Substitutions in a minibinder against cobalamin biosynthesis protein CbiG

Target, CbiG: MSRLFSAYVIVDWSAAAKPTTGADSIWIGVLKRDVRFRLSFESYNPATRGEAEAKLAAILDDLKKRGERALVGFDFPLGFPRGLAQALALPGETPWRAVWDQLAKMVKDKADNTNNRFGVGSEINRRLTGGPFPFWGCPPKDALTTLQPKRPREHGPDDLPEFRYADQAAKGAHSIWKLYYNGSVGGQAIMGIPAVRRLKDARGDAVRVWPFETGFKALTDADLEGVEVVVAEVYPSLLKPTPAPGEVKDLAQVRSLAEHFAKLDEAGKLGTSFDAPKSLAEDALAAAATEEGWILGA

Starting binder: GWFQLDVDIDALGPEARAILAAILEILLAEAENSGDDSEENDDQIQYLKELIAMLNGEDPSAIEAAADRKRRR

A model of the two together, with the target as the first chain:
């Protein structure tokens, strides 16, 4: 049995509109093996998304210099419910990439975390329906003609799906269309997908995004020849860690996820976590692999 | 149900704003004291707090920052 990775990096993201540290802000946990193959953990709490991207890039560049492969987990969806790229008439034949490219064009994110996520949601709504649907959730002051605080209606059979297949498999997962309020993840996805795109595009084929670029398969070391980074969506509440003394819950979740994946990798069982979910229908599996994404360990 | 105000606050005069804020404070107290710990009730509480701040001419940014921290957990 061999390990696939020597580093496990978990990124707890944020759509915050100003610099924020501490609880409920951006955390990066890095668990890596030293020269004696002992695991050591380091954490970072950058105040802004720009600082988070710079820190992550520095971590990955250092690992590259050492010839080490990393698993990088982000705590937000890497894709949208099936049909979005087609409904927006986006160019290209690869739906996940088309959506990533479109978000990169639309999203503005300043050095102080000022961002336009509500404007992005509103414009996509305008293109899809002409009304404040399917995105919802914003402060009242940010309400727009095509974006409102409350969800205006239920998803019907002619609408884009409310949930990804991954969201249905993950108990308690929220719809990506919810941008604001309790448990929302849409803002994180809108702000985070362009950051993951920058990370990927800066490194080309050395970065593989699961499942979009790997497909669903039990990954082996041979499959990852030449790969420096595998990127996956992770779900922080899969585990219920006990914080260490002085450790905020965000950090405990990040550390616990990193330790979980490292333990699986040490046992030779992490590779099979990238394989297809056992009971997923063929069309749902194709949607997950090309457009929606999946949650590692779900 | 989840209440949502459908009126242009900027069009309201000071007396109308004060009356509406007082009504919303009652709704907020009701939601806070309901014993309902659902995410829907939490979202309603957040919305009401932000709306009351706007009606009172206050900066809601601290209240919004708290809601921005509520994420996939």
């Amino acid at each position: 049995m061999s390990r696939l990775f020597s580093a496990y990096v978990i990124v707890d993201w944020s759509a915050a509109a100003k610099p924020t540290t501490g609880a409920d802000s951006i955390w990066i946990g890095v668990l890596k093996r030293d020269v004696r193959f002992r695991l050591s953990f380091e954490s970072y709490n950058p105040a802004t998304r720009g600082e988070a991207e710079a820190k992550l890039a520095a971590i990955l560049d250092d690992l590259k210099k050492r010839g080490e492969r990393a698993l990088v987990g982000f705590d937000f969806p890497l894709g949208f419910p099936r049909g979005l790229a087609q409904a927006l008439a986006l160019p290209g034949e690869t739906p996940w990439r088309a959506v990533w490219d479109q978000l990169a064009k639309m999203v503005k994110d300043k050095a102080d975390n000022t961002n336009n996520r509500f404007g992005v949601g509103s414009e996509i709504n305008r293109r899809l329906t002409g009304g404040p649907f399917p995105f919802w959730g914003c402060p009242p002051k940010d309400a727009l003609t095509t974006l409102q605080p409350k969800r205006p209606r239920e998803h019907g059979p002619d609408d884009l799906p409310e949930f990804r297949y991954a969201d249905q498999a993950a108990k308690g997962a929220h719809s990506i269309w919810k941008l604001y309020y309790n448990g929302s993840v849409g803002g994180q996805a809108i702000m985070g997908i362009p950051a993951v795109r920058r990370l990927k595009d800066a490194r080309g084929d050395a970065v593989r995004v699961w499942p979009f670029e790997t497909g669903f398969k039990a990954l082996t070391d041979a499959d990852l020849e030449g790969v420096e980074v595998v990127v996956a969506e992770v779900y922080p509440s899969l585990l219920k860690p006990t914080p260490a003394p002085g450790e905020v819950k965000d950090l405990a979740q990040v550390r616990s996820l990193a330790e979980h994946f490292a333990k699986l990798d040490e046992a030779g069982k992490l590779g099979t976590s990238f394989d297809a979910p056992k009971s997923l229908a063929e069309d749902a599996l194709a949607a997950a692999a090309t457009e929606e994404g999946w949650i590692l360990g779900a | 149900g989840w209440f949502q105000l459908d009126v242009d606050i900027d069009a309201l005069g000071p007396e109308a704003r004060a009356i509406l804020a007082a009504i919303l404070e009652i709704l907020l107290a009701e939601a806070e004291n309901s014993g309902d710990d659902s995410e829907e009730n939490d979202d309603q509480i957040q919305y009401l707090k932000e709306l009351i701040a706007m009606l009172n001419g206050e900066d809601p940014s601290a209240i919004e920052a708290a809601a921005d921290r509520k994420r996939r957990r």

All structures and binding effects here are model predictions, and experiments might show otherwise.

The first mutant carried the binder substitutions p.Leu51Glu and p.Asp68Ala, and the predicted verdict on binding was neutral. Glu51 lay against target Pro140 as leucine had. Ala68 gave up a salt bridge to target Arg117 and a hydrogen bond to the backbone of Ala17, while binder Glu64 gained a backbone hydrogen bond to target Tyr180. The parent sequence stayed unchanged.

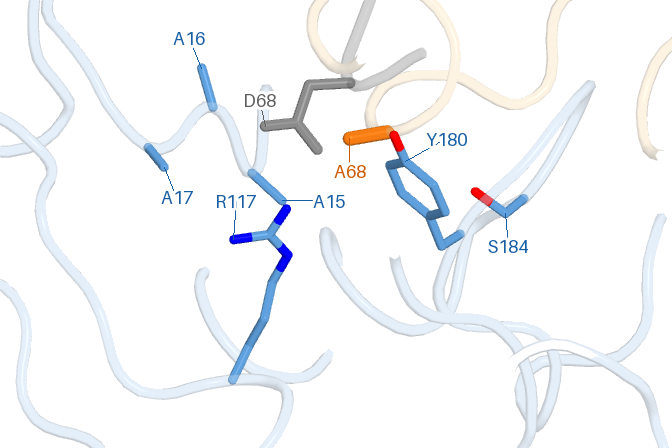
Position 68 in p.Asp68Ala, with the old side chain gray, the new one orange and target residues, including Ala17 and Arg117, blue. Throughout, dashed lines are the polar contacts of just the one model drawn; the text goes by what most predictions agree on, which may be fewer bonds.

With p.Leu51Phe and p.Arg72Gly, the target was predicted to be held about equally tightly. Phe51 also rested on target Pro140, suggesting that this helix position tolerated varied side chains. Arg72, in the binder's tail, had only grazed the target and apparently had little to lose. Neither substitution was kept.

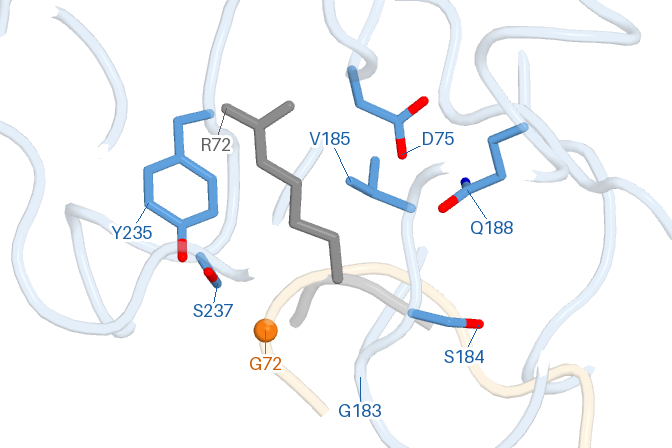
The p.Arg72Gly site with target Gly183, Ser184, Gln188 and Tyr235.

For p.Glu50Tyr, p.Pro60Ile and p.Lys70Tyr together, the computed effect on binding was unfavorable. Tyr50 still covered target Pro139 and Pro140 but lost glutamate's hydrogen bond to Tyr180. Ile60 hardly reached target Lys141, where proline had packed, and Tyr70 settled against target Asp75. The lost hydrogen bond may have mattered, but it was not tested alone, and all three were dropped.

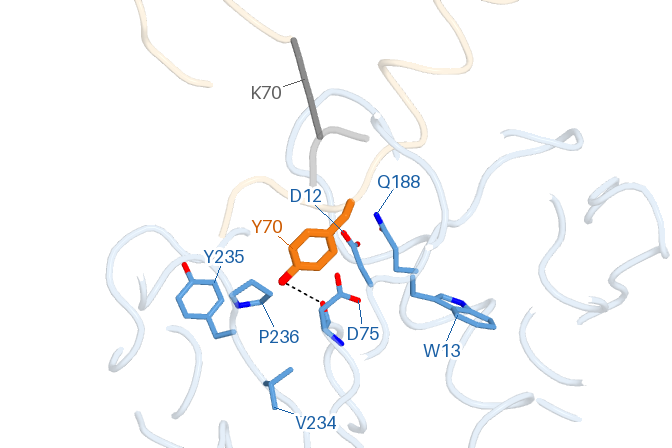
The p.Lys70Tyr site near target Asp75 and Tyr235, with the old binder overlaid on the new pose.

The predicted affinity conferred by p.Tyr47Arg and p.Arg73Gln trailed that of the parent sequence by far. No reliable binding arrangement emerged, so only the old contacts offered clues. Tyr47, on the second helix, had nestled against target Pro140, Pro149 and Tyr181, a ring-rich patch probably ill suited to a flexible, charged arginine. Arg73 had bonded to target Ser237 through its backbone. The mutant was discarded.

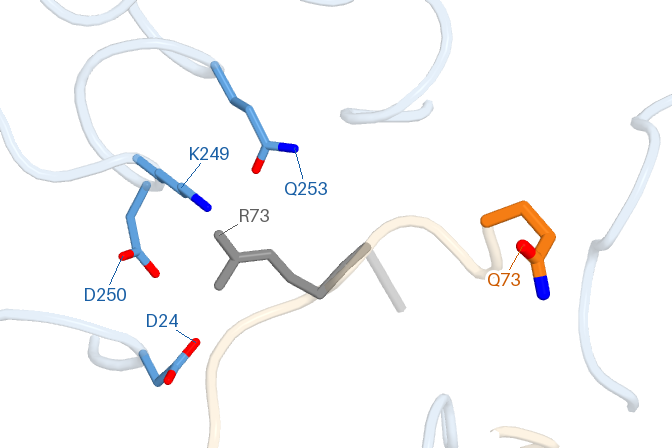
The p.Arg73Gln site near target Asp24 and Asp250, with the mutant overlaid on the earlier pose.

Summed up briefly, the prediction for p.Glu50Lys with p.Arg69His was much worse. This mutant could not be placed confidently on the target either and was rejected. Lysine cannot accept a hydrogen bond as Glu50 could from target Tyr180, and histidine lacks the reach of Arg69, which had lain against target Thr20 and Asp24. Either change could have been responsible.

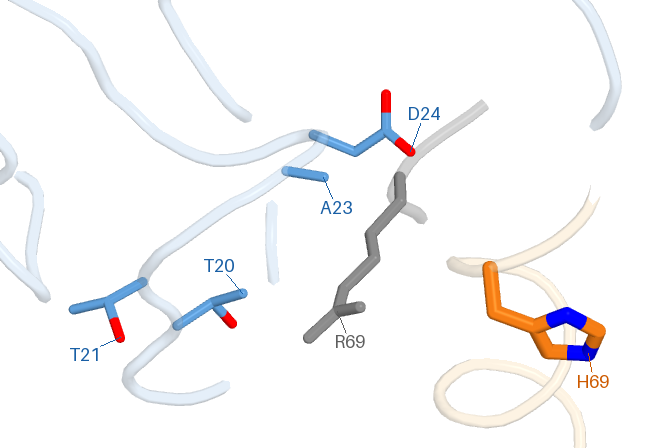
The p.Arg69His site near target Thr20 and Asp24, with the mutant overlaid on the earlier pose.

Looking at p.Tyr47Gln, p.Leu51Ile and p.Arg69Lys, the predicted verdict was strongly unfavorable. The binding arrangement was again uncertain, and the parent sequence stood. Position 51 had tolerated larger chemical changes, so suspicion fell on losing the binder's Tyr47 ring or Arg69 guanidinium group.

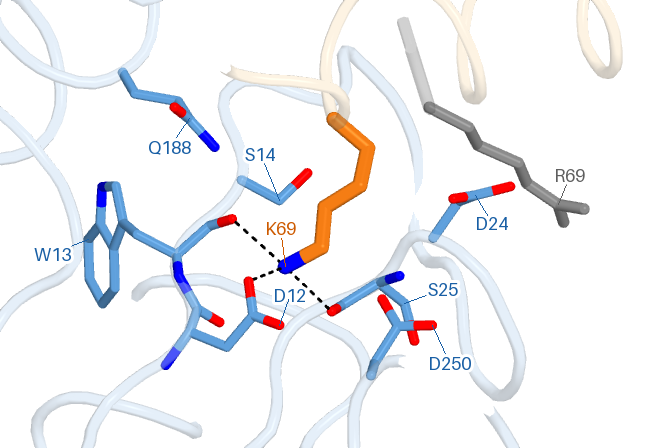
The p.Arg69Lys site with target Asp12, Asp24 and Asp250.

With p.Gly1Ser and p.Glu50Gln, the target was expected to be held more tightly. Ser1 brushed target Lys150, whereas glycine had made no lasting contact. Gln50 kept the packing on target Pro140 and the hydrogen bond to Tyr180, which an amide can make as well as a carboxylate. Elsewhere, binder Asp42 gained a hydrogen bond to target Asn182, though some packing was lost. Neither substitution could be credited alone, and both entered the parent sequence.

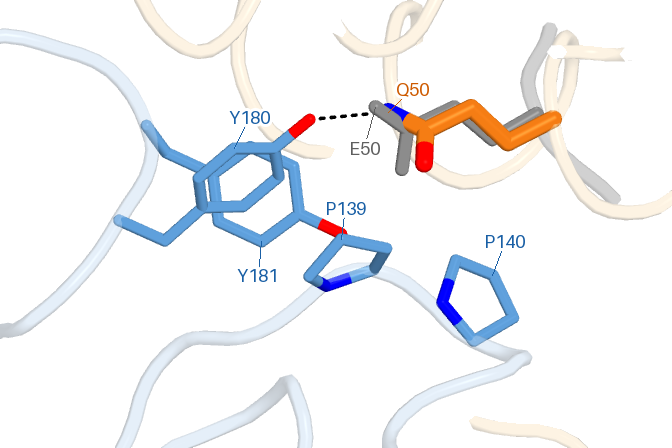
The p.Glu50Gln site with target Pro139, Pro140, Tyr180 and Tyr181.

For p.Tyr47Asn and p.Arg72Lys, the modelled effect on binding was highly unfavorable. The mutant found no dependable pose and was set aside. Every replacement of binder Tyr47 had now ended this way, suggesting that its ring was needed against the target's prolines, although none was tested alone. In this parent, Arg72 had also formed a salt bridge with target Glu233 and packed against Asp75, Val185 and Tyr235.

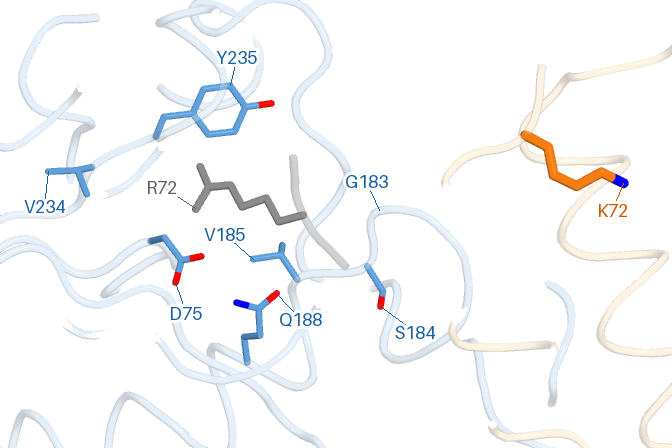
The p.Arg72Lys site near target Asp75, Val185 and Tyr235, with the mutant overlaid on the earlier pose.

The computed affinity conferred by p.Ala31Leu and p.Arg71Tyr exceeded that of the parent sequence. The contacts did not explain this. Position 31, on the first helix, stayed clear of the target, and Tyr71 only skimmed target Gly183 and Gln188, surrendering arginine's salt bridges to Asp12 and Asp250. Both substitutions were carried forward.

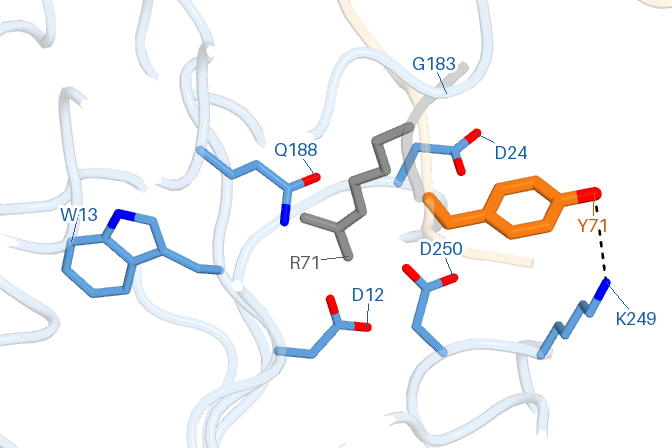
The p.Arg71Tyr site with target Asp12, Gly183, Gln188 and Asp250.

In a word, the prediction for p.Ala67Leu with p.Arg72Lys was worse. Ala67, on the third helix, had sat against target Tyr180 and Tyr181, with a backbone hydrogen bond to the latter. Leu67 made only glancing contact, perhaps because its bulk prevented so close an approach. Lys72 formed salt bridges to target Asp12 and Asp250, whereas Arg72 had lacked a steady partner in this parent. Even so, the pair was dropped.

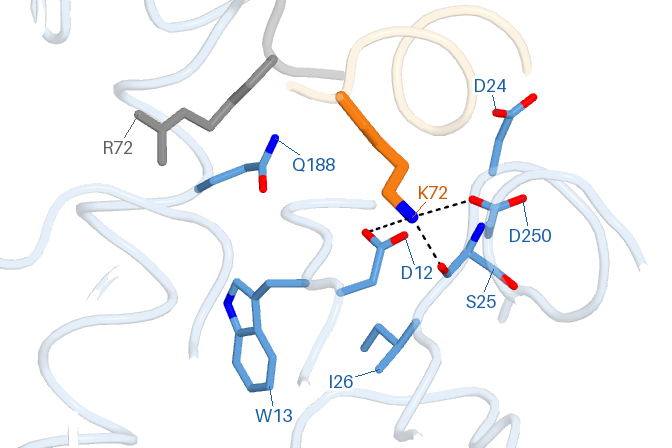
The p.Arg72Lys site near target Asp12 and Asp250, with the old binder overlaid on the new pose.

Looking at p.Arg17Lys, p.Ile23Glu and p.Gln50Glu, the predicted verdict was favorable. Positions 17 and 23, on the first helix, had no stable target contact before or after. The restored Glu50 kept the hydrogen bond to target Tyr180 and added packing against it. The pose shifted, bringing binder Asp68 against target Ala16 and binder Arg69 against target Thr20. Because both directions of the exchange at position 50 had accompanied predicted gains, neither residue was clearly superior. This mutant became the parent sequence.

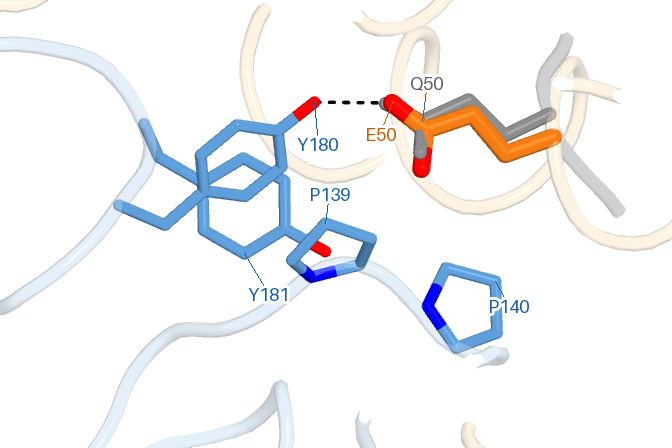
The p.Gln50Glu site with target Pro139, Pro140, Tyr180 and Tyr181.

With p.Gln4Phe and p.Ser61Glu, the target was predicted to be held far more weakly. Phe4 packed along target Gln148, Pro149 and Lys150, but its ring could not replace glutamine's hydrogen bond to the Lys150 backbone. Glu61 gained a salt bridge to target Lys18, while binder Arg73 lost one to target Asp75. These losses may have outweighed the gains, and neither substitution was retained.

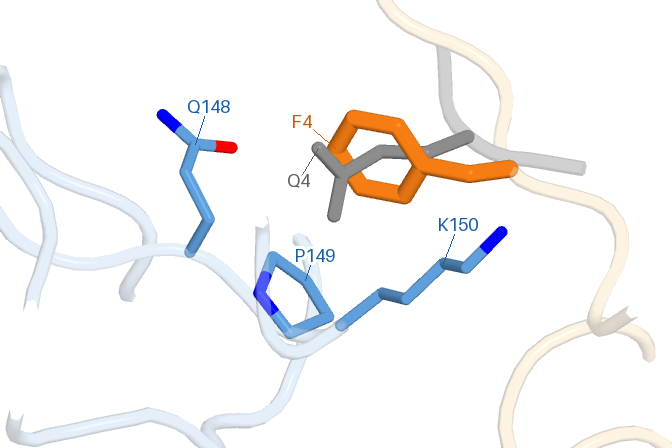
The p.Gln4Phe site with target Gln148, Pro149 and Lys150.

For p.Lys17Arg, p.Glu50Gln and p.Ser61Asp, the computed effect on binding was very unfavorable. Arg17 remained away from the target, Gln50 hydrogen-bonded to target Tyr180 and Tyr181, and Asp61 formed a salt bridge with target Lys141. However, binder Arg69 lost its hold on target Thr20 and Thr21. The other two residues had appeared in earlier parents, so the acid at position 61 was the likeliest cause, despite its salt bridge. The parent sequence was kept.

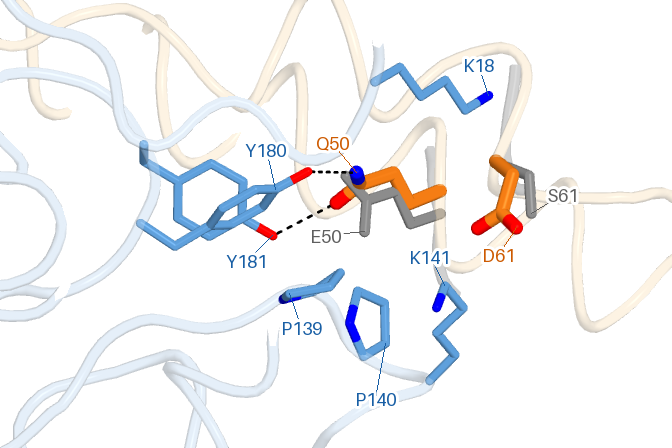
The p.Glu50Gln and p.Ser61Asp sites with target Lys141, Tyr180 and Tyr181.

The modelled affinity conferred by p.Trp2Met and p.Asp68Phe fell far below that of the parent sequence. Met2 still touched target Pro149 and Tyr181 but lost tryptophan's contacts with Lys150. Phe68 lost the bonds to target Arg117 and Ala17, and the pose moved. Since Ala68 had been tolerated, the bulk of phenylalanine or the loss of Trp2 seemed a better explanation than the missing salt bridge. Both substitutions were rejected.

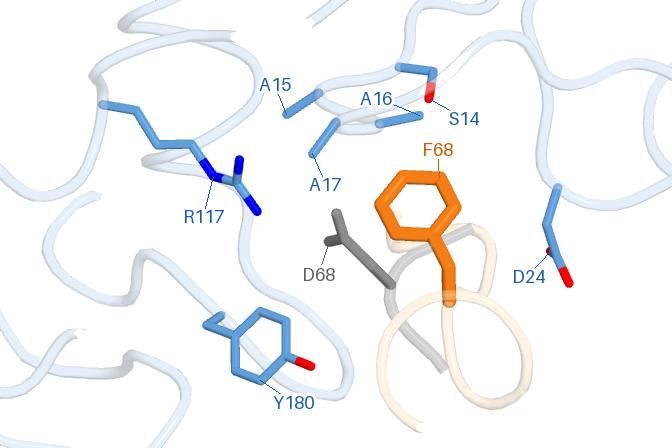
The p.Asp68Phe site with target Ala16, Ala17, Arg117 and Tyr180.

The best design overall retained p.Gly1Ser, p.Arg17Lys, p.Ile23Glu, p.Ala31Leu and p.Arg71Tyr. It had a confidently modelled interface and was predicted to bind far better than the starting binder.

Final binder: SWFQLDVDIDALGPEAKAILAAELEILLAELENSGDDSEENDDQIQYLKELIAMLNGEDPSAIEAAADRKYRR

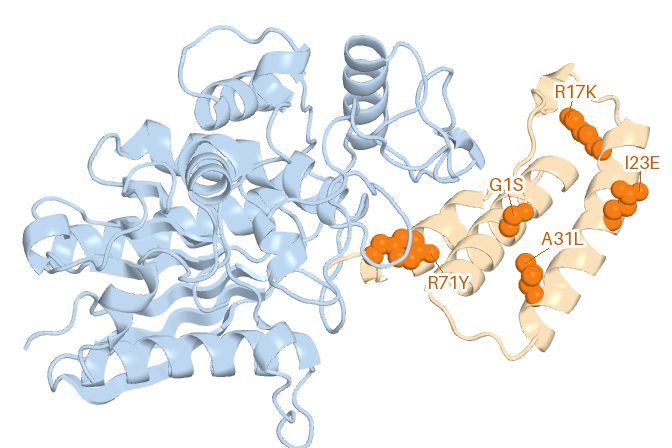
The final complex, with the target pale blue, the binder pale orange and side chains that differ from the start as orange spheres.

The predictions favored aromatic rings at binder positions 2 and 47, against the target surface around Pro149 and Tyr181, and a hydrogen-bonding glutamine at 4. They favored glutamate or glutamine at 50 facing target Tyr180, a small residue at 67 and arginine at 69 beside target Thr20. In the final model, binder Asp43, Glu64 and Asp68 paired with target Lys178, Lys141 and Arg117, respectively, while binder Tyr71 lay against target Tyr180 and Tyr181. Binder Arg72 and Arg73 engaged the target's acidic Asp12, Asp250, Asp75 and Glu233, although the tail's partners varied between models.

The predictions argued against polar replacements for binder Tyr47, acids at 61 and bulky side chains at 67 or 68. These preferences remained inferences, because every mutant combined substitutions.